Client: The target is a DUF2087 domain-containing protein from Amycolatopsis, possibly just one domain of it. Its sequence is MASPEALVSALADPERLMLFARICTSPDGLPIAEDRHTAKLAMRLVSAGIVTVDGDRYRAVPQAFRDSLAKPANDPLEALFSRGRLTAIPRPGKLRQALLVKLAEQFEPGRVYTEPEVRAKLAAIYEDHAALRRYLVDAGLLQRSNDGRAYGRPAEARSGLETDGRRTHV

My starting antibody Fv is VH: QVQLQQSGAELMKPGASVKISCKATGYTFIDYDIEWVKQRPGHGLEWIGEIDPENGNTNYNEKFKGKATFTADTSSNTAYMQLSSLTSEDSAVYYCARVAGSEPIPLKYWGQGTSVTVSS VL: DIKMTQSPSSMYASLGERVTITCKASQDIGNKLSWFQQKPGKSPKTLIYRASNLVDGVPSRFSGSGSGQDYSLTISSLEYEDMGIYYCLQHSSSHSTFGSGTKLEIK

A model of the two together, with the target as the first chain:
Amino acid sequence: MASPEALVSALADPERLMLFARICTSPDGLPIAEDRHTAKLAMRLVSAGIVTVDGDRYRAVPQAFRDSLAKPANDPLEALFSRGRLTAIPRPGKLRQALLVKLAEQFEPGRVYTEPEVRAKLAAIYEDHAALRRYLVDAGLLQRSNDGRAYGRPAEARSGLETDGRRTHV
Amino acid sequence: QVQLQQSGAELMKPGASVKISCKATGYTFIDYDIEWVKQRPGHGLEWIGEIDPENGNTNYNEKFKGKATFTADTSSNTAYMQLSSLTSEDSAVYYCARVAGSEPIPLKYWGQGTSVTVSS
Amino acid sequence: DIKMTQSPSSMYASLGERVTITCKASQDIGNKLSWFQQKPGKSPKTLIYRASNLVDGVPSRFSGSGSGQDYSLTISSLEYEDMGIYYCLQHSSSHSTFGSGTKLEIK
């Protein structure tokens, strides 16, 4: 699934844009190029997902543009990060819960981690890694052993239905 | 706008090697081949070969295999041609060039040329 | 490699004259032939591509024709600025080949 930026990049070359226009205006598709240069231009369009090869012809995929716009234009989770690091922990609520769920994905379900391993993963994300760890444990997204030396991501399901299939796979 | 800026004239001795540069601006360097052309006075134009800067693949005219070596540096958007074991037959103007369009227009964009003179 | 035989090697023509330069390929090149003009001290300039298509900005007095192995460049009415050397190029195979060139001078 291509981002809007990837689609714009694919068309940012005037010669590639003109090739795309030729493909779009070819009702039966544009015959596959015999020359290597045109094939290379077309391949950039195919890789971006706005052109496909159908038999011996190139065809436009205009749906790719609509599909790229279906992504949220403003992702509030992504807005919390700068250069891969968390800038602040939001107030308790839906956004904090979504953040904690996202952070829990750093841990493989069923794997046991030591306290230094947990600290290293969370410290790479936020300076106050102890706060993040506490929130993850309080939310039940990370479990701590009774002696505090081991941590695990529970294979927690929404209801009892999730436990049957996903807990038995690796 | 597409521009190919070549390095300056070279005065060389027989047996030496010379490396000519061709700096590309105004387009995505790795998307287009760079072709090289030789012009000796009185001998017209000769196609030397081409390089794909994306992967470094080359295609040489058989006459120039062992004489010319193409490279490309994607960090500087610059193509190079090295000429080895220079002789007086290598004295020429050398051009880099690029194709245009999807129908295509061969050698539409040309560098300004680099004069190589080989003297004893 | 495909050999290109270009004729004539040089010619003199008068202003306003119709001029024709020819290229013959050693095999069928499927109209993958371009024409170039080079003026003294300048890089070559593409005039015609795919045998007969005029590059934007090239004067309409230039035209290209031919098919298979035989191709021509025509200047319908020669102007002083048309002096220079003309080359054909085949790009049908993986190795492009230039013709030997035609030097065009005005008498």

What is the site like?

Consultant: It is a patch of helices and loops, rich in both acidic and basic residues. Every structure and outcome here is a prediction, with no measured affinity behind it. Numbering is sequential along each chain, and each variant is compared with the parent sequence, the best design so far.

Client: What does heavy-chain Asp31Phe, in CDR-H1, do?

Consultant: The starting design has no reliable pose, so Asp31 has no contacts to report. The variant underperforms in silico. Its pose is equally uncertain, leaving no structural explanation, and Asp31 stays.

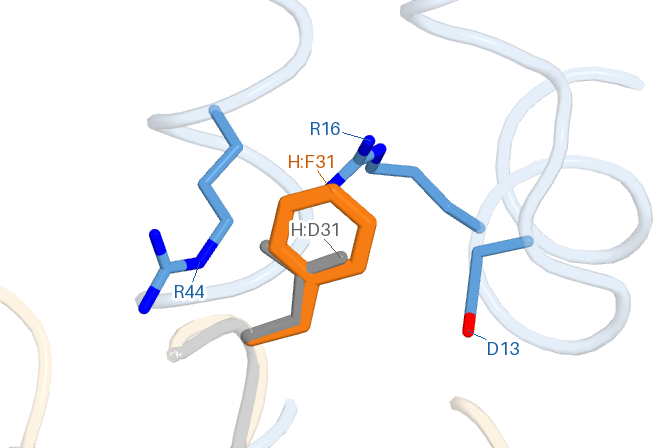
Heavy-chain Asp31Phe near target Asp13, Arg16 and Arg44, with the old side chain overlaid in gray, the new one in orange and target residues in blue. These views use one predicted model apiece and draw its polar contacts as dashes; the discussion ignores those that don't recur across predictions.

Client: And heavy-chain Asp33Gln, in the same loop?

Consultant: Asp33 likewise has no dependable contacts. Predicted affinity rises sharply. A confident pose appears, with Gln33 against the target's His37. A longer, neutral amide probably suits this spot better than a carboxylate, which is costly to bury. The edit joins the parent sequence.

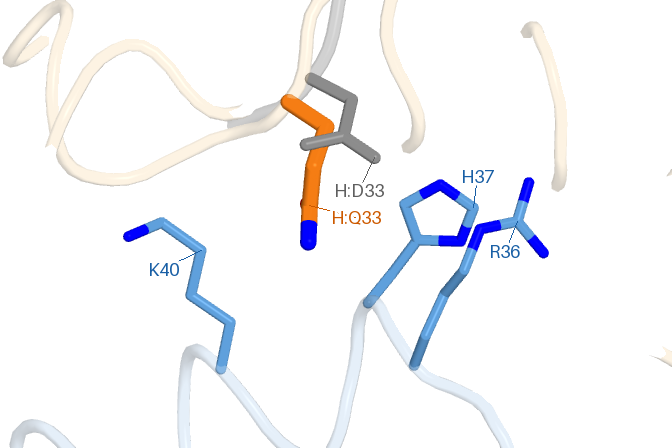
Heavy-chain Asp33Gln with target Arg36, His37 and Lys40.

Client: How about heavy-chain Ala100Gly, in CDR-H3?

Consultant: Ala100 only grazes the target's Glu15. This variant scores below the parent sequence. Glycine keeps that faint contact, and heavy-chain Tyr109 gains a hydrogen bond to Glu15, so the contacts don't explain the drop. Glycine may loosen the loop. Ala100 remains.

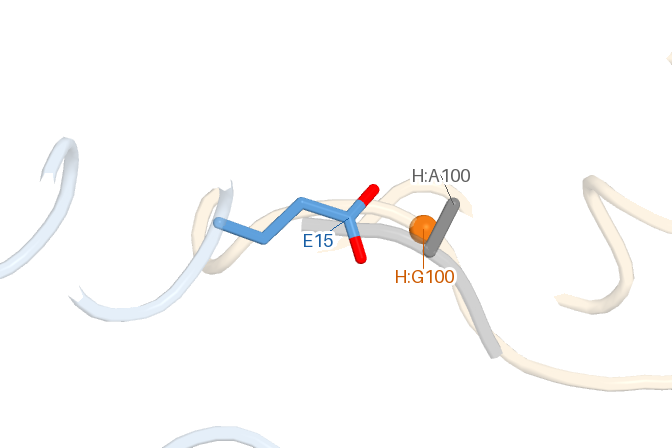
Heavy-chain Ala100Gly beside target Glu15.

Client: What happens with heavy-chain Tyr32Lys?

Consultant: This CDR-H1 tyrosine hydrogen-bonds to the target's Asp13 and rests against Asp13, Glu15 and Leu41. The edit is expected to enhance affinity. Lys32 forms salt bridges with Asp13 and Glu15, and a positive charge likely complements that acidic pair better than a ring does. It is carried forward alongside Gln33.

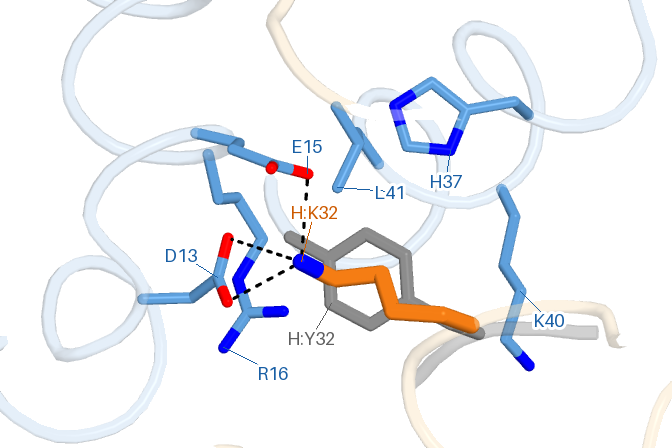
Heavy-chain Tyr32Lys among target Asp13, Glu15, Arg16, His37, Lys40 and Leu41.

Client: What about heavy-chain Pro104Tyr, in CDR-H3?

Consultant: Pro104 lies against the target's Asp35. With tyrosine, predicted affinity is lower. The ring touches both Asp35 and His37, but that extra reach may not repay the loss of proline's backbone rigidity. Proline is retained.

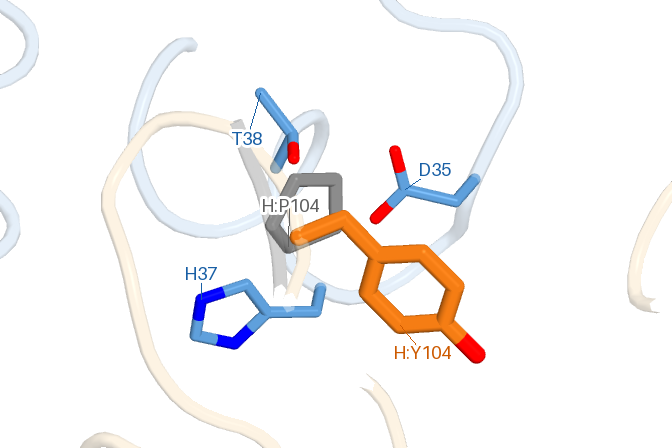
Heavy-chain Pro104Tyr, old and new overlaid, with target Asp35, His37 and Thr38.

Client: How does heavy-chain Val99Asp fare?

Consultant: Val99, in CDR-H3, sits against the target's His37. The variant scores far below the parent sequence. No trustworthy pose remains. Burying a negative charge here, with the target's acidic residues in the vicinity, may be too costly, and the edit is dropped.

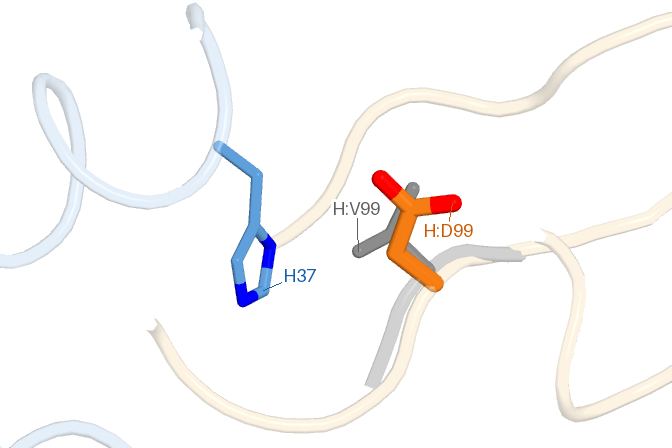
Heavy-chain Val99Asp, old and new overlaid, beside target His37.

Client: And heavy-chain Asp52Trp, in CDR-H2?

Consultant: Asp52 nestles against the target's Lys40 and forms a salt bridge with it. Predicted affinity falls steeply. The pose becomes uncertain, plausibly because tryptophan both removes the charge pairing and crowds the space. Asp52 stays.

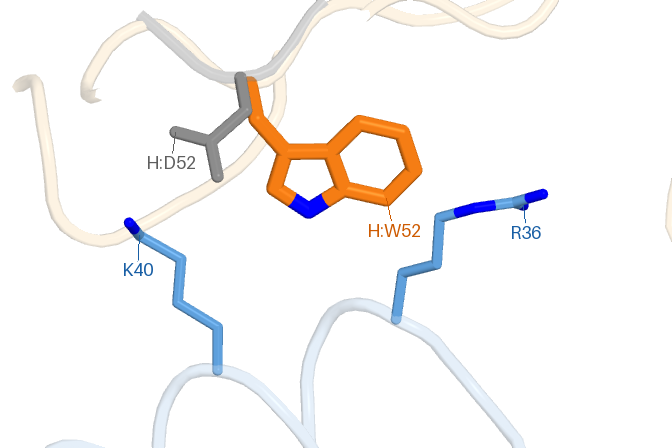
Heavy-chain Asp52Trp, old and new overlaid, with target Arg36 and Lys40.

Client: What does heavy-chain Asp31Ala do?

Consultant: In the current parent sequence, Asp31 makes salt bridges with the target's Arg16 and Arg44, though it also sits near the like-charged Asp13. The edit is expected to reduce affinity greatly. Alanine leaves no convincing pose. The arginine pairings apparently outweigh any repulsion from Asp13, which also fits the phenylalanine result. Aspartate is kept.

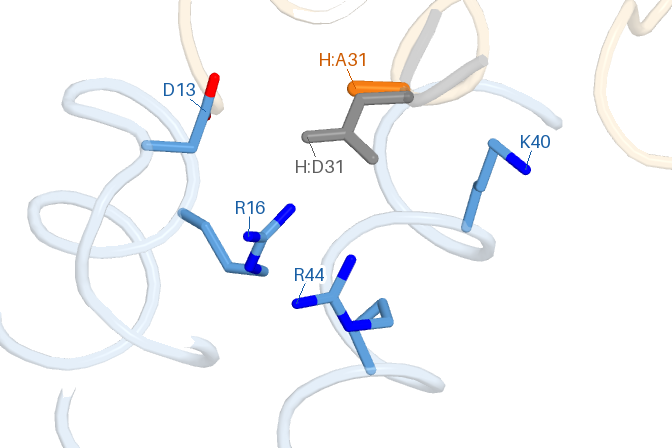
Heavy-chain Asp31Ala, old and new overlaid, near target Asp13, Arg16, Lys40 and Arg44.

Client: How about heavy-chain Ser102Asn, in CDR-H3?

Consultant: Ser102 touches the target's Leu19 and makes a backbone hydrogen bond to Arg22. This one underperforms in silico. Asn102 keeps those contacts and adds a side-chain hydrogen bond to Arg22 and a backbone one to Thr38. Light-chain Ser93 and Ser96 gain hydrogen bonds to the target's Arg36, while heavy-chain Gln33 loses its bond to the Arg36 backbone. That loss may outweigh the gains, though the contacts don't settle it. Serine remains.

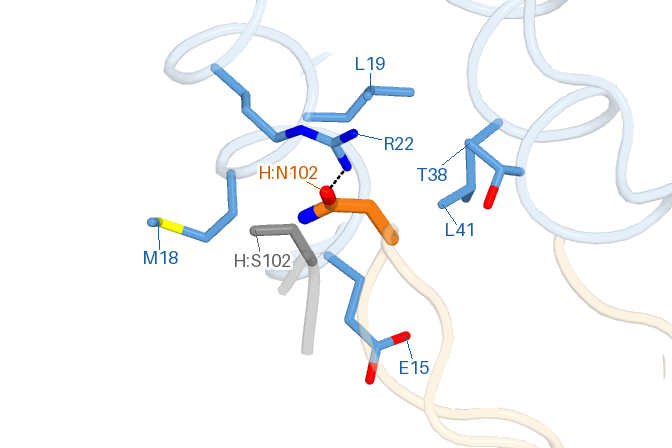
Heavy-chain Ser102Asn with target Glu15, Met18, Leu19, Arg22, Thr38 and Leu41.

Client: What happens with heavy-chain Val99Asn?

Consultant: Val99 still leans on the target's His37. The variant outperforms the parent sequence in silico. Asn99 preserves that contact, and light-chain Ser94 gains a backbone hydrogen bond to the target's Arg36. Asparagine is nearly the shape of aspartate, so the earlier penalty probably comes from charge, while neutral polarity suits the spot. Asn99 joins Lys32 and Gln33.

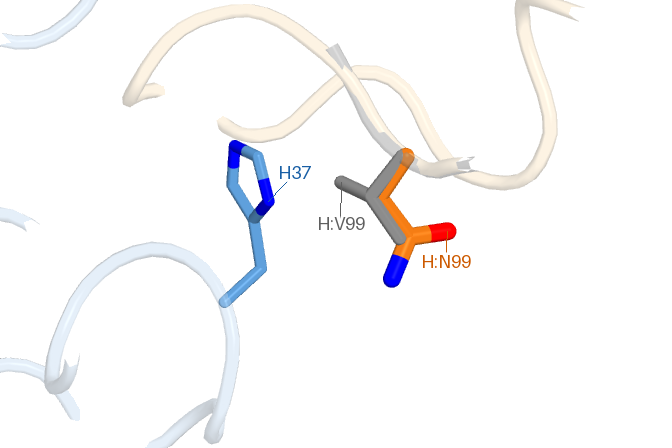
Heavy-chain Val99Asn, old and new overlaid, beside target His37.

Client: And heavy-chain Ala100Asn?

Consultant: Ala100 now brushes the target's Glu15 and His37. Predicted affinity is much lower. Asn100 presses on Glu15, and the interface shifts. Heavy-chain Asp31, Lys32 and Gln33 gain contacts with the target's Arg44, Glu15 and His37, respectively. However, Gln33 loses its hydrogen bond to the Arg36 backbone, heavy-chain Asn59 leaves Arg36, and heavy-chain Gly101 loses its backbone bond to His37. The larger side chain seems to push its neighbours out of place, so alanine stays.

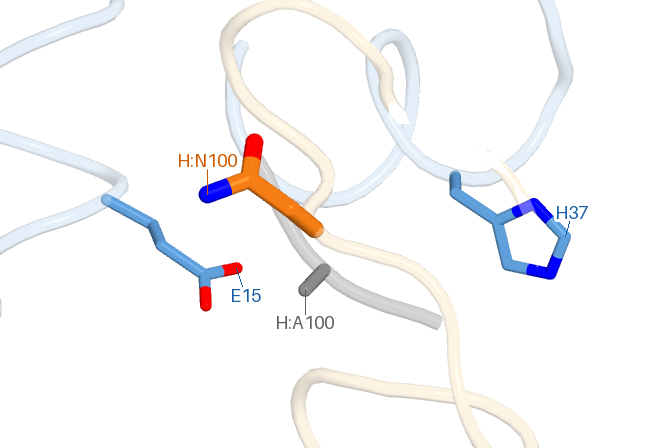
Heavy-chain Ala100Asn with target Glu15 and His37.

Client: What does heavy-chain Ala100Gly do in this parent sequence?

Consultant: It removes the methyl group that skims the target's Glu15 and His37. The variant underperforms by a wide margin in silico. This time the pose cannot be placed with confidence. Alanine may matter more for shaping the loop than for its slight contacts, and it is retained.

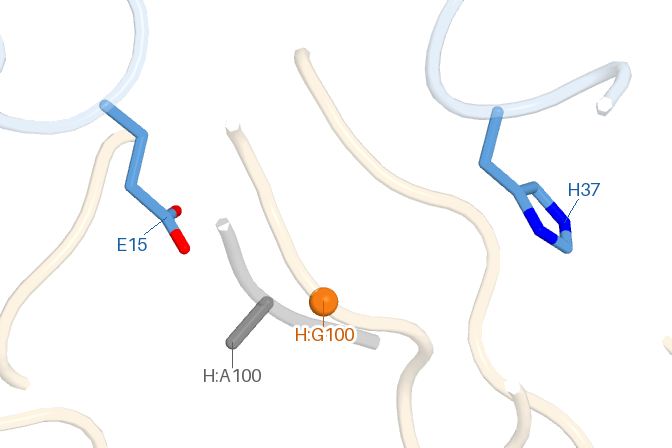
Heavy-chain Ala100Gly next to target Glu15 and His37.

Client: And heavy-chain Pro104Tyr, with Asn99 in place?

Consultant: Pro104 still rests on the target's Asp35. Predicted affinity is essentially unchanged. Tyr104 again touches Asp35 and His37. Heavy-chain Ala100 gains a backbone hydrogen bond to the target's His37, and heavy-chain Ser102 and Glu103 meet its Met18 and Arg22, respectively. Ser102, though, loses its side-chain bond to Arg22 and its backbone bond to Thr38. Gains and losses appear to cancel, and Pro104 stays.

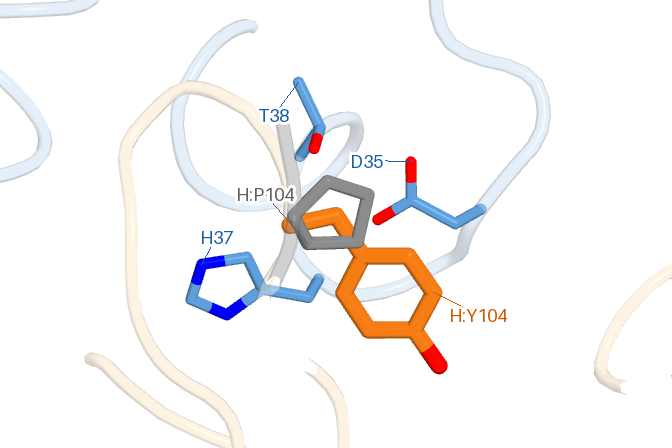
Heavy-chain Pro104Tyr with target Asp35, His37 and Thr38.

Client: How does heavy-chain Lys32Trp fare?

Consultant: Lys32 forms salt bridges with the target's Asp13 and Glu15 and lies against Leu41. Predicted affinity falls dramatically. No reliable pose survives. Like tyrosine, tryptophan offers the acidic pair no charge, and its greater bulk may be harder to fit. Lysine is kept.

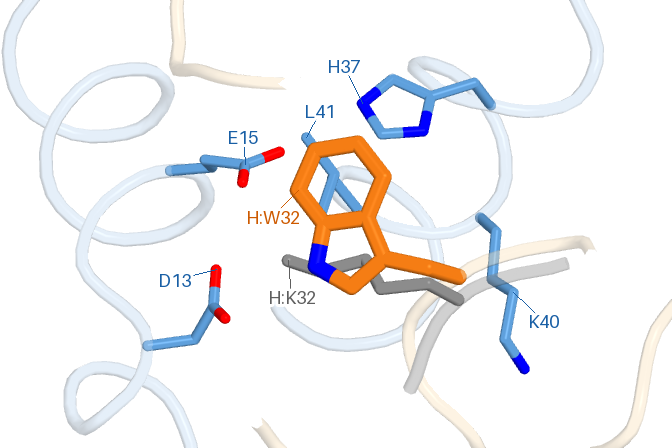
Heavy-chain Lys32Trp, old and new overlaid, among target Asp13, Glu15, His37, Lys40 and Leu41.

Client: What about heavy-chain Ala100Arg?

Consultant: Ala100 has only its light contact with the target's Glu15 and His37. This variant scores far below the parent sequence. Its pose is unresolved. Arginine could in principle pair with Glu15, but there is probably too little room, and heavy-chain Lys32 and Arg98 already engage that glutamate in the parent sequence. Alanine remains.

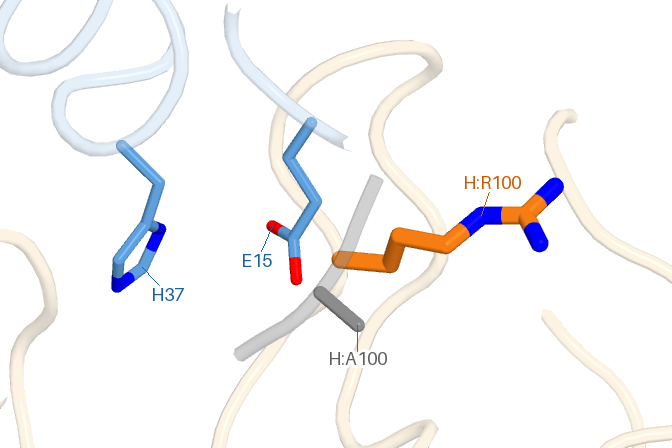
Heavy-chain Ala100Arg near target Glu15 and His37.

Client: Which design comes out best overall?

Consultant: The one carrying heavy-chain Tyr32Lys, Asp33Gln and Val99Asn, with the light chain unchanged. Its predicted affinity is far higher than the starting design's, and its modelled interface is confident. Its sequence is VH: QVQLQQSGAELMKPGASVKISCKATGYTFIDKQIEWVKQRPGHGLEWIGEIDPENGNTNYNEKFKGKATFTADTSSNTAYMQLSSLTSEDSAVYYCARNAGSEPIPLKYWGQGTSVTVSS VL: DIKMTQSPSSMYASLGERVTITCKASQDIGNKLSWFQQKPGKSPKTLIYRASNLVDGVPSRFSGSGSGQDYSLTISSLEYEDMGIYYCLQHSSSHSTFGSGTKLEIK

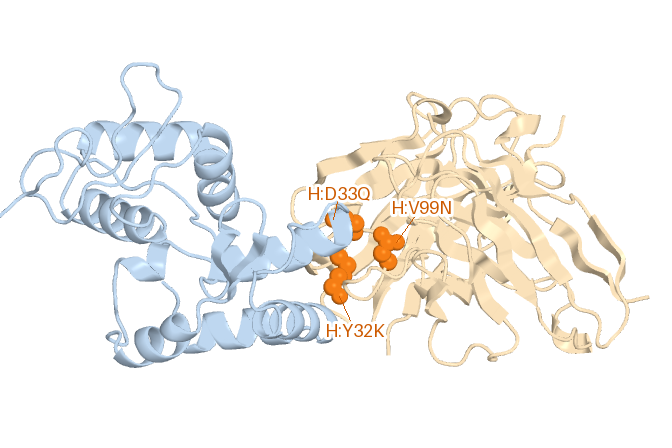
The whole final complex, with the target in pale blue, the binder in pale orange and side chains that differ from the start as orange spheres.

Client: So what does this target want from a binder?

Consultant: The predictions favor matching charges patch by patch. Heavy-chain Lys32 meets the target's Asp13 and Glu15, with heavy-chain Arg98 also on Glu15. Heavy-chain Asp31 pairs with the target's Arg16, Arg44 and Arg83, and heavy-chain Asp52 with its Lys40. Further salt bridges, untested by edits, link heavy-chain Glu50 to target Arg36, heavy-chain Glu54 to target Lys40, and light-chain Lys32 to target Glu34.

Around the target's Arg36 and His37, they favor neutral amides: heavy-chain Gln33, bonded to the Arg36 backbone, and heavy-chain Asn99, against His37. In CDR-H3 they favor compact residues, with alanine at 100 and serine at 102, beside the Gly101 backbone that bonds to the target's Glu15 and His37. Tyrosine at best matches heavy-chain Pro104.

On the heavy chain, they argue against aspartate at 33 or 99, removing the charge at 31, 32 or 52, and either shrinking or enlarging Ala100. Added contacts alone are a poor guide, since several variants gain them without any rise in predicted affinity.